A helical minibinder against the gamma subunit of sarcosine oxidase

We start with an 83-residue helical minibinder lying against the end of its target, the gamma subunit of sarcosine oxidase from Paracoccaceae. All the structures and binding changes we discuss are computed by a model, and none is measured.

Here is the target sequence: MPELIAKSALSGQSATYGDTTLAEVSVGPITSIACFPGQRDAVTAALGAFPAPNSHADGLCWSGPDQAFLLGRSAPDLTGLAATTDQSGGWAALRLSGPMAADTLMRHVPLDLHAMRPGQAARAPLGHMQMVLMAEQDGFLLLVFRSMARTAWHEVETSMKHLAARKVL

And here is the starting design: GSEPLIRATRRALADSTAENHEATKNAARAFLRENLNLSEETFERLALVAATSAWIAEGSHTYEELEDDFVNAANGLISDLLS

The site is mainly a target helix bearing Lys161, His162, Ala164, Ala165, Arg166 and Val168, followed by the terminal Leu169, with Thr16 and Tyr17 on a nearby strand. The binder's third helix covers much of it. Phe43, Leu46, Ala47 and Ala50, joined by Leu32 from the second helix, gather around target Leu169. Binder Leu48 and Ala51 rest on target Ala165, and Trp55 reaches target Tyr17, Ala164 and Val168.

Binder Glu44 and Asp69 form salt bridges with target Arg166 and Lys161, respectively, while binder Arg29 and His61 hydrogen-bond to the target backbone at Val168 and Thr16. Each variant changes the binder and is compared with the baseline, meaning the best design so far.

With p.Glu44Tyr, p.Leu66Arg and p.Asp69Phe, the predicted hold on the target loosens sharply. The model cannot place this variant reliably, so we have no new contacts to read. Aromatic rings replace the acids that paired with target Arg166 and Lys161, and lost charge pairing is a plausible cause.

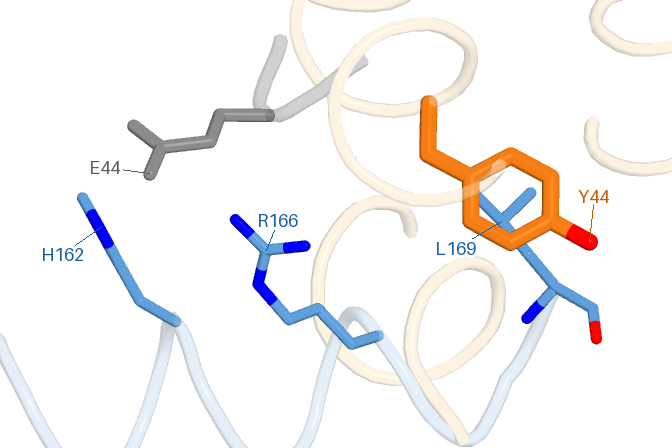
Here p.Glu44Tyr is laid onto the earlier pose near target His162, Arg166 and Leu169, with the old side chain gray, the new one orange and target residues blue. Here and below, any dashes link polar atoms that lie close in one sampled model; the discussion ignores those that don't recur across predictions.

For p.Arg29Lys with p.Leu32Arg, the computed effect on binding is favorable. Lys29 keeps the hydrogen bond to the backbone of target Val168, and Arg32 lies against target Leu169 as leucine did, which its long aliphatic stem allows. Binder Trp55 loses its contact with Val168. These contacts do not explain the gain, but both substitutions enter the baseline.

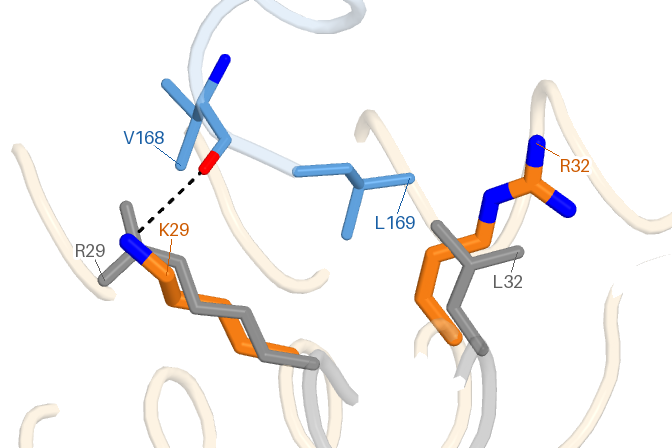
We see p.Arg29Lys and p.Leu32Arg beside target Val168 and Leu169.

Compared with that baseline, the binder carrying p.Glu44Asp, p.Ala47Ser and p.Leu66Arg shows a large loss of predicted affinity. Glu44 only grazes the target in this baseline, whereas Asp44 forms salt bridges with target Arg107 and Arg166. However, Ser47 brings a hydroxyl against the nonpolar target Ala165 and Leu169, and binder His61 lets go of target Thr16 and Tyr17. Either might outweigh the new charge pairing.

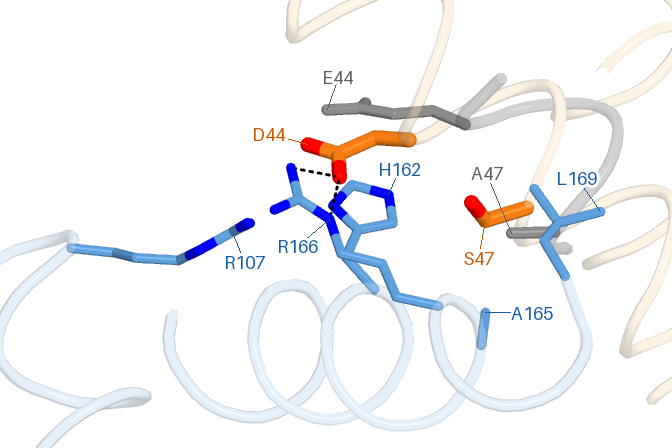
This view shows p.Ala47Ser and p.Glu44Asp with target Arg107, His162, Ala165, Arg166 and Leu169.

With p.Lys29Leu, p.His61Met and p.Asp69Asn, the modelled grip weakens greatly. Leu29 and Met61 cannot offer the side-chain hydrogen bonds that reached the target backbone, although Met61 still touches target Tyr17. Asn69 reduces the salt bridge with target Lys161 to a hydrogen bond. The cost may be shared among these polar anchors.

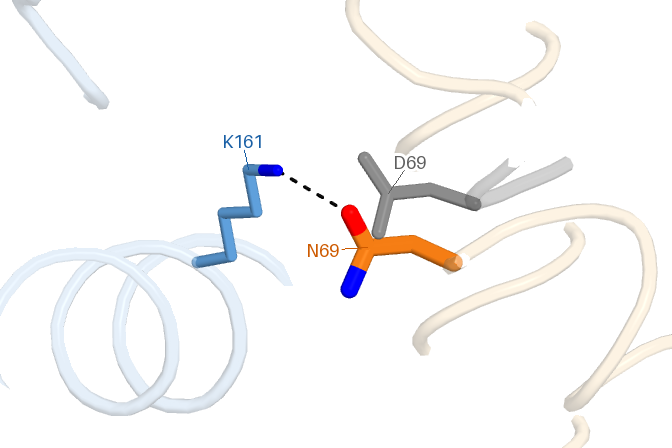
The substitution p.Asp69Asn appears next to target Lys161.

The predicted effect of p.Lys29Trp with p.Ala51Glu is strongly unfavorable, and no dependable pose emerges. A bulky ring replaces the flexible lysine that reached the backbone of target Val168. Glutamate puts a charge where a methyl group met target Ala165 and Val168, a spot that probably offers little room or polar company.

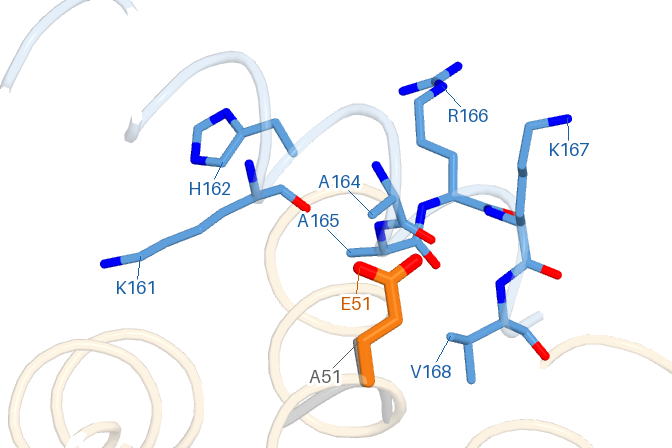
Laid onto the earlier pose, p.Ala51Glu is shown along the target stretch from Lys161 to Val168.

Against the baseline, the binder with p.Leu48Thr and p.Ala51Tyr loses a great deal of predicted affinity. Again the placement is uncertain. Threonine shortens the side chain that covered target His162 and Ala165, while tyrosine greatly enlarges position 51, where it may keep the two helices apart.

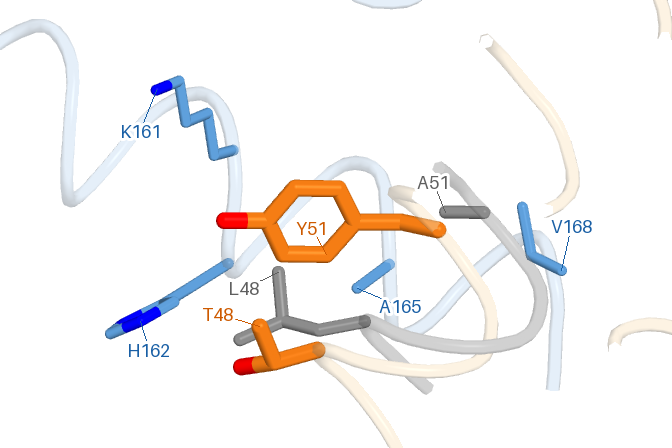
Here are p.Ala51Tyr and p.Leu48Thr with target Lys161, His162, Ala165 and Val168.

With p.Phe43Met, p.Glu44Pro and p.His61Met, the computed hold becomes much looser. Met43 keeps phenylalanine's contact with target Leu169 but not with Arg166, and Met61 again gives up the hydrogen bond to target Thr16. Pro44 scarcely meets the target and, lacking an amide hydrogen, could also disturb the binder's third helix.

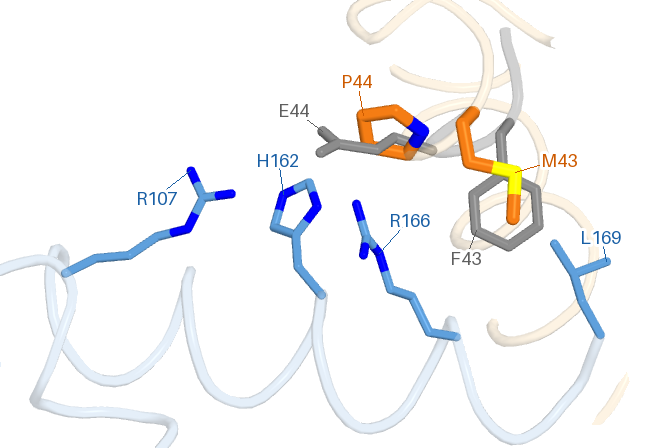
We see p.Phe43Met and p.Glu44Pro near target Arg107, His162, Arg166 and Leu169.

For p.Arg45Lys, p.Ala51Gly and p.Ala74Ser, the predicted effect on binding is favorable. Positions 45 and 74 have no stable contact with the target before or after, and Gly51 only brushes target Ala165 and Val168, where alanine packed. Elsewhere, binder Lys25 now meets target Val168, Lys29 meets Leu169, and Ala47 meets Arg166, while binder Leu48 leaves Ala165.

Removing the methyl group may let the helices settle differently, which would fit the poor showing of larger residues at position 51, though no variant isolates it. All three substitutions are carried forward, and in this new baseline binder Glu44 again forms its salt bridge with target Arg166.

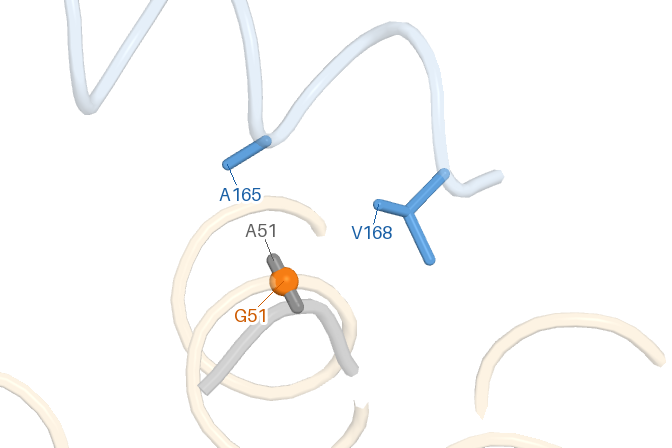
The substitution p.Ala51Gly is shown facing target Ala165 and Val168.

Relative to this baseline, the binder carrying p.Lys29Gln, p.Ala54Lys and p.Asn75Asp shows essentially no change in predicted affinity. Gln29 keeps the hydrogen bond to target Val168 but loses the packing on Leu169. Lys54 touches Val168 as alanine did, and position 75 stays off the interface. Binder Glu40 gains a salt bridge with target Arg166, with no net benefit, and the baseline stands.

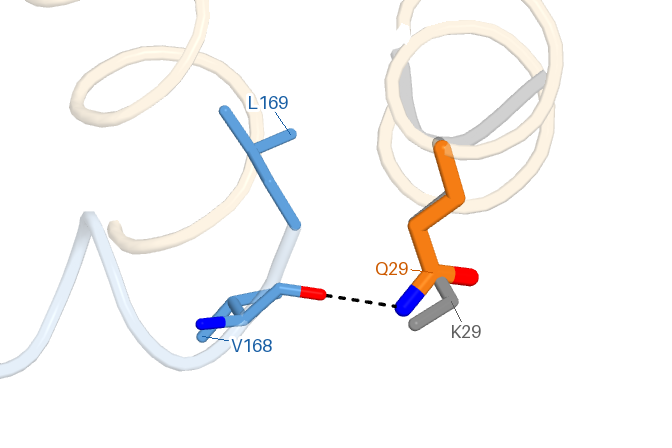
This view shows p.Lys29Gln with target Val168 and Leu169.

With p.Lys25His, p.Glu44Gln and p.Leu46Lys, the predicted hold slackens severely, and the model finds no convincing pose. The substitutions replace the lysine lying on target Val168, neutralize the partner of target Arg166, and put a charge beside target Leu169. Any of these could contribute.

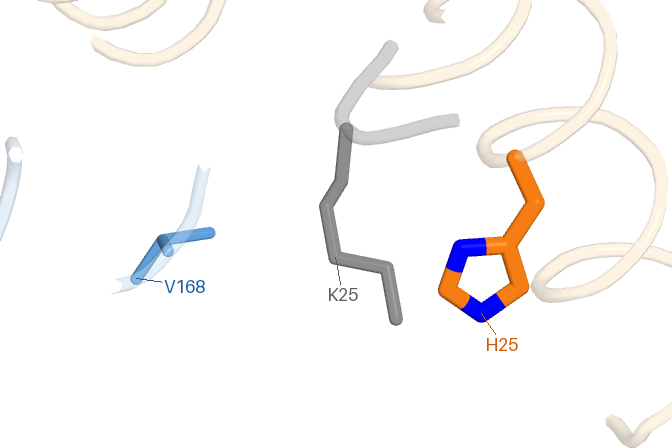
Laid onto the earlier pose, p.Lys25His appears beside target Val168.

The computed effect of p.Glu44Leu, p.Ala47Gly and p.Leu48Phe is unfavorable. Phe48 adds target Ala165 to leucine's contacts with Lys161 and His162. But Leu44 trades the salt bridge with target Arg166 for packing on His162, and Gly47 hardly reaches target Ala165, Arg166 or Leu169. Alanine's methyl group at position 47 seems to fill useful space.

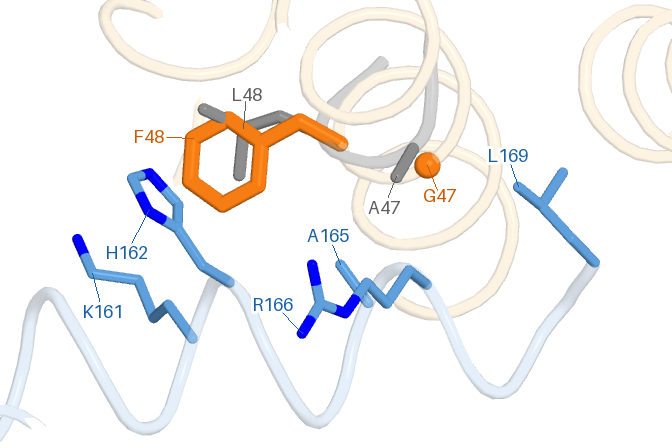
Here are p.Leu48Phe and p.Ala47Gly with target Lys161, His162, Ala165, Arg166 and Leu169.

Beside the baseline, the binder with p.Glu44Asp, p.Ala54Ile and p.Leu66Phe shows a steep fall in predicted affinity. Locally, little looks amiss: Asp44 still pairs with target Arg166, Ile54 still touches target Val168, and Phe66 packs on target Tyr17, which leucine only skimmed. Yet binder Lys25 and Lys29 lose their contacts with the target's tip, including the backbone hydrogen bond. Perhaps the added bulk displaces the second helix.

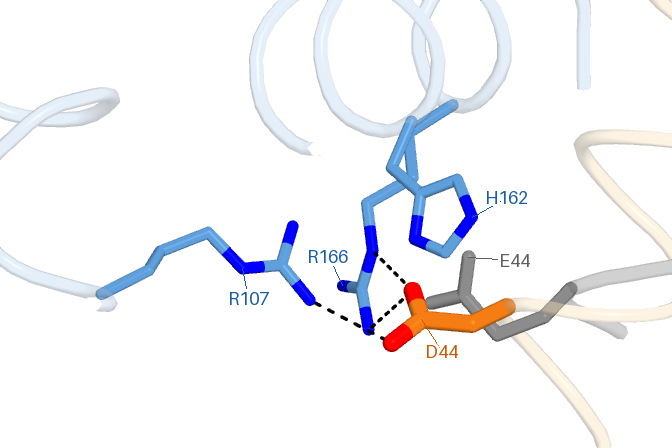
We see p.Glu44Asp near target Arg107, His162 and Arg166.

With p.Lys29Asp, p.Leu46Ile and p.Asp69Ile, the modelled hold is far weaker, and the pose is unresolved. Aspartate is short and normally cannot donate the hydrogen bond that Lys29 made to target Val168. Ile69 offers target Lys161 no opposing charge, and Ile46 reshapes the surface that met target Leu169.

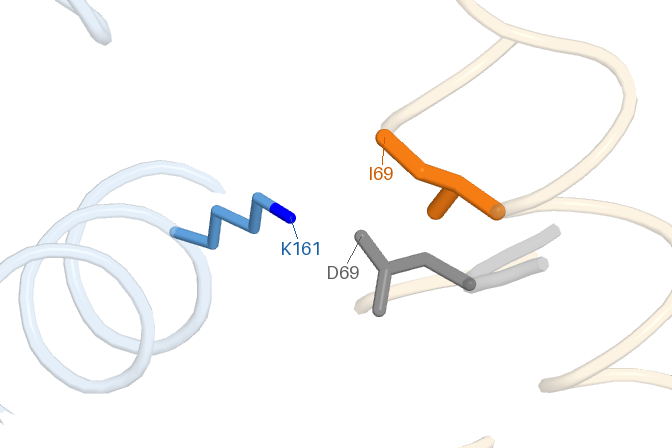
The substitution p.Asp69Ile is shown with target Lys161.

For p.Phe43Trp, p.Glu44Lys and p.Asp69Asn, the predicted effect is unfavorable. Trp43 stays on target Arg166 but leaves Leu169. Lys44 puts a positive charge near Arg166 in place of a salt bridge, and Asn69 again keeps a hydrogen bond to target Lys161 without the charge pairing. This basic surface probably prefers the acids.

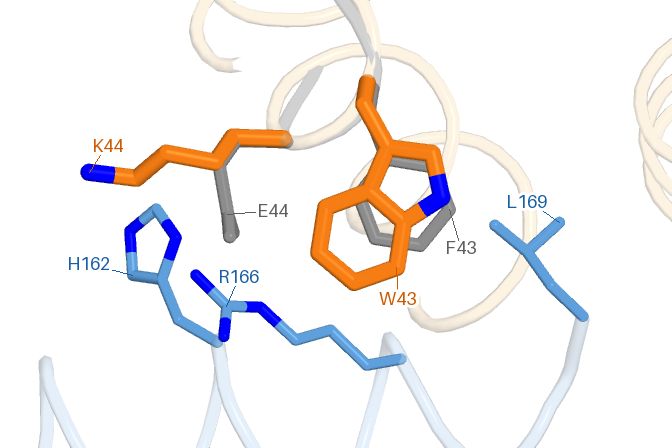
This view shows p.Phe43Trp and p.Glu44Lys with target His162, Arg166 and Leu169.

Compared with the baseline, the binder carrying p.Ala28Tyr, p.Glu44Asp and p.Asp69Trp shows a large drop in computed affinity. Tyr28, like alanine, barely reaches target Leu169, and Asp44 pairs with target Arg107 as well as Arg166. Trp69 packs on target Thr158 and Lys161 but forfeits the salt bridge, while binder Trp55 loses its own contact with Lys161. That disruption may be the cause, though Asp44 has also accompanied large losses before.

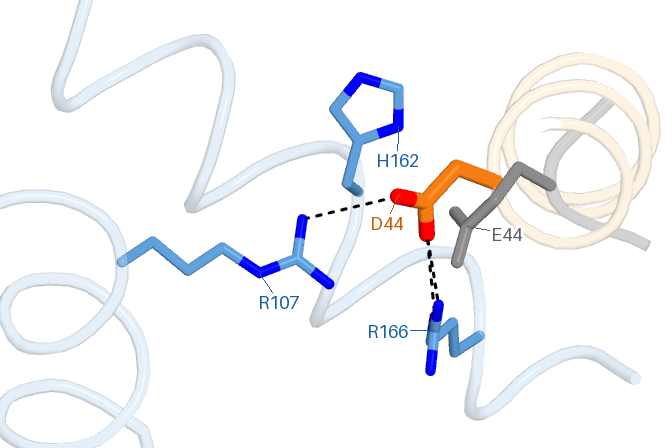
Here p.Glu44Asp appears among target Arg107, His162 and Arg166.

With p.Lys29Arg, p.Phe43Leu and p.Ala54Lys, the predicted hold is about the same. Arg29 preserves the backbone hydrogen bond and lies against target Val168 and Leu169. Leu43 retains target Arg166 but loses Leu169, Lys54 stays on target Val168, and binder Glu40 picks up Arg166. Small gains and losses may cancel, and we keep the baseline.

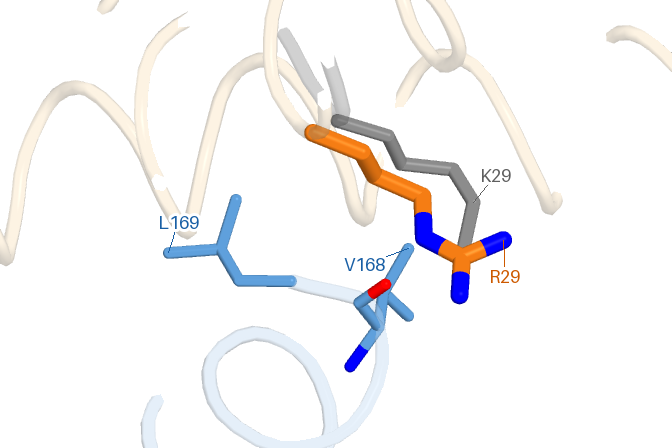
We see p.Lys29Arg beside target Val168 and Leu169.

The modelled effect of p.Ala47Val with p.Ala50Lys is strongly unfavorable, and no trustworthy pose results. Both alanines sat against target Leu169, with Ala47 also touching Ala165 and Arg166. A branched side chain and a long charged one probably crowd this close fit.

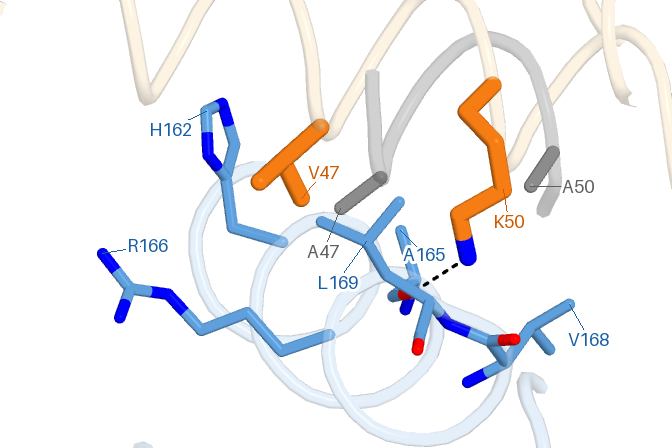
This view shows p.Ala47Val and p.Ala50Lys with target His162, Ala165, Arg166, Val168 and Leu169.

Relative to the baseline, the binder with p.Asn26Asp and p.Lys29Gln shows no appreciable change in predicted affinity, so neither is kept. Position 26 has no lasting target contact either way. Gln29 again preserves the hydrogen bond to target Val168 while giving up Leu169, suggesting that a suitable donor matters more here than a positive charge.

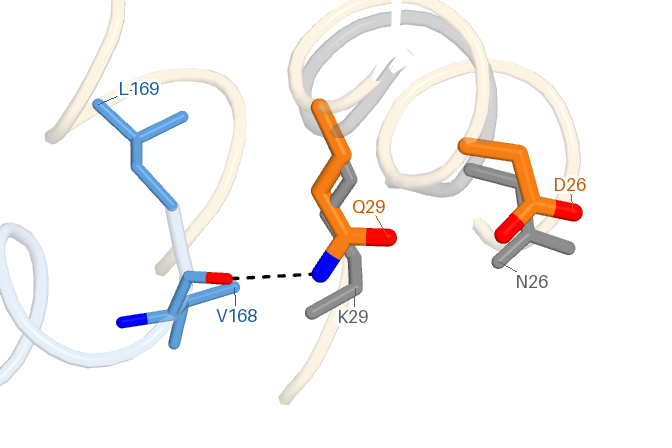
Here are p.Lys29Gln and p.Asn26Asp with target Val168 and Leu169.

The best design therefore carries p.Arg29Lys, p.Leu32Arg, p.Arg45Lys, p.Ala51Gly and p.Ala74Ser. It is predicted to bind far better than the starting design, and its interface is modelled with confidence.

Here is its sequence: GSEPLIRATRRALADSTAENHEATKNAAKAFRRENLNLSEETFEKLALVAGTSAWIAEGSHTYEELEDDFVNASNGLISDLLS

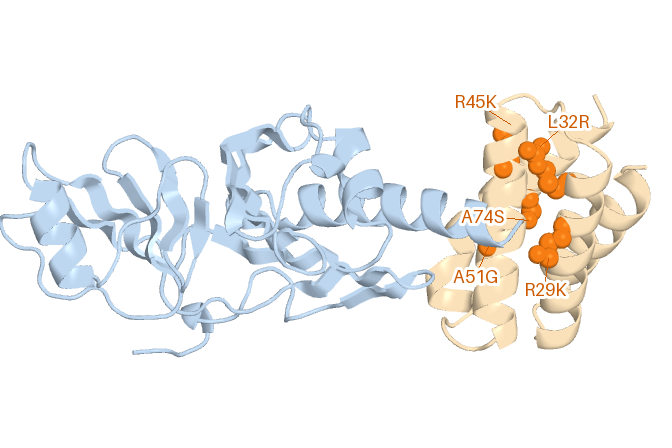
The whole final complex shows the target in pale blue, the binder in pale orange, and side chains that differ from the start as orange spheres.

So what does this target want? Since the substitutions came in groups, our conclusions about single positions are inferences. The predictions favor a close, largely nonpolar fit around target Ala165, Val168 and Leu169. That means small binder residues where the helices meet, with alanine at 47 and 50 and glycine at 51, flanked by Phe43, Leu46 and Leu48. The long side chains of binder Lys25 and Arg32 cover the target's tip, position 54 appears to accept alanine or lysine, and Trp55 spans target Tyr17 and the helix beside it.

Around that core, the predictions favor Glu44 opposite target Arg166, Asp69 opposite target Lys161, and His61 reaching the backbone of target Thr16. Binder position 29 needs a long, flexible donor for the backbone of target Val168, and lysine, arginine and glutamine all serve. They argue against bulk or charge at binder positions 47, 50 and 51, against replacing either acid, even Glu44 with aspartate, and against trading a backbone hydrogen bond for extra packing or an extra salt bridge.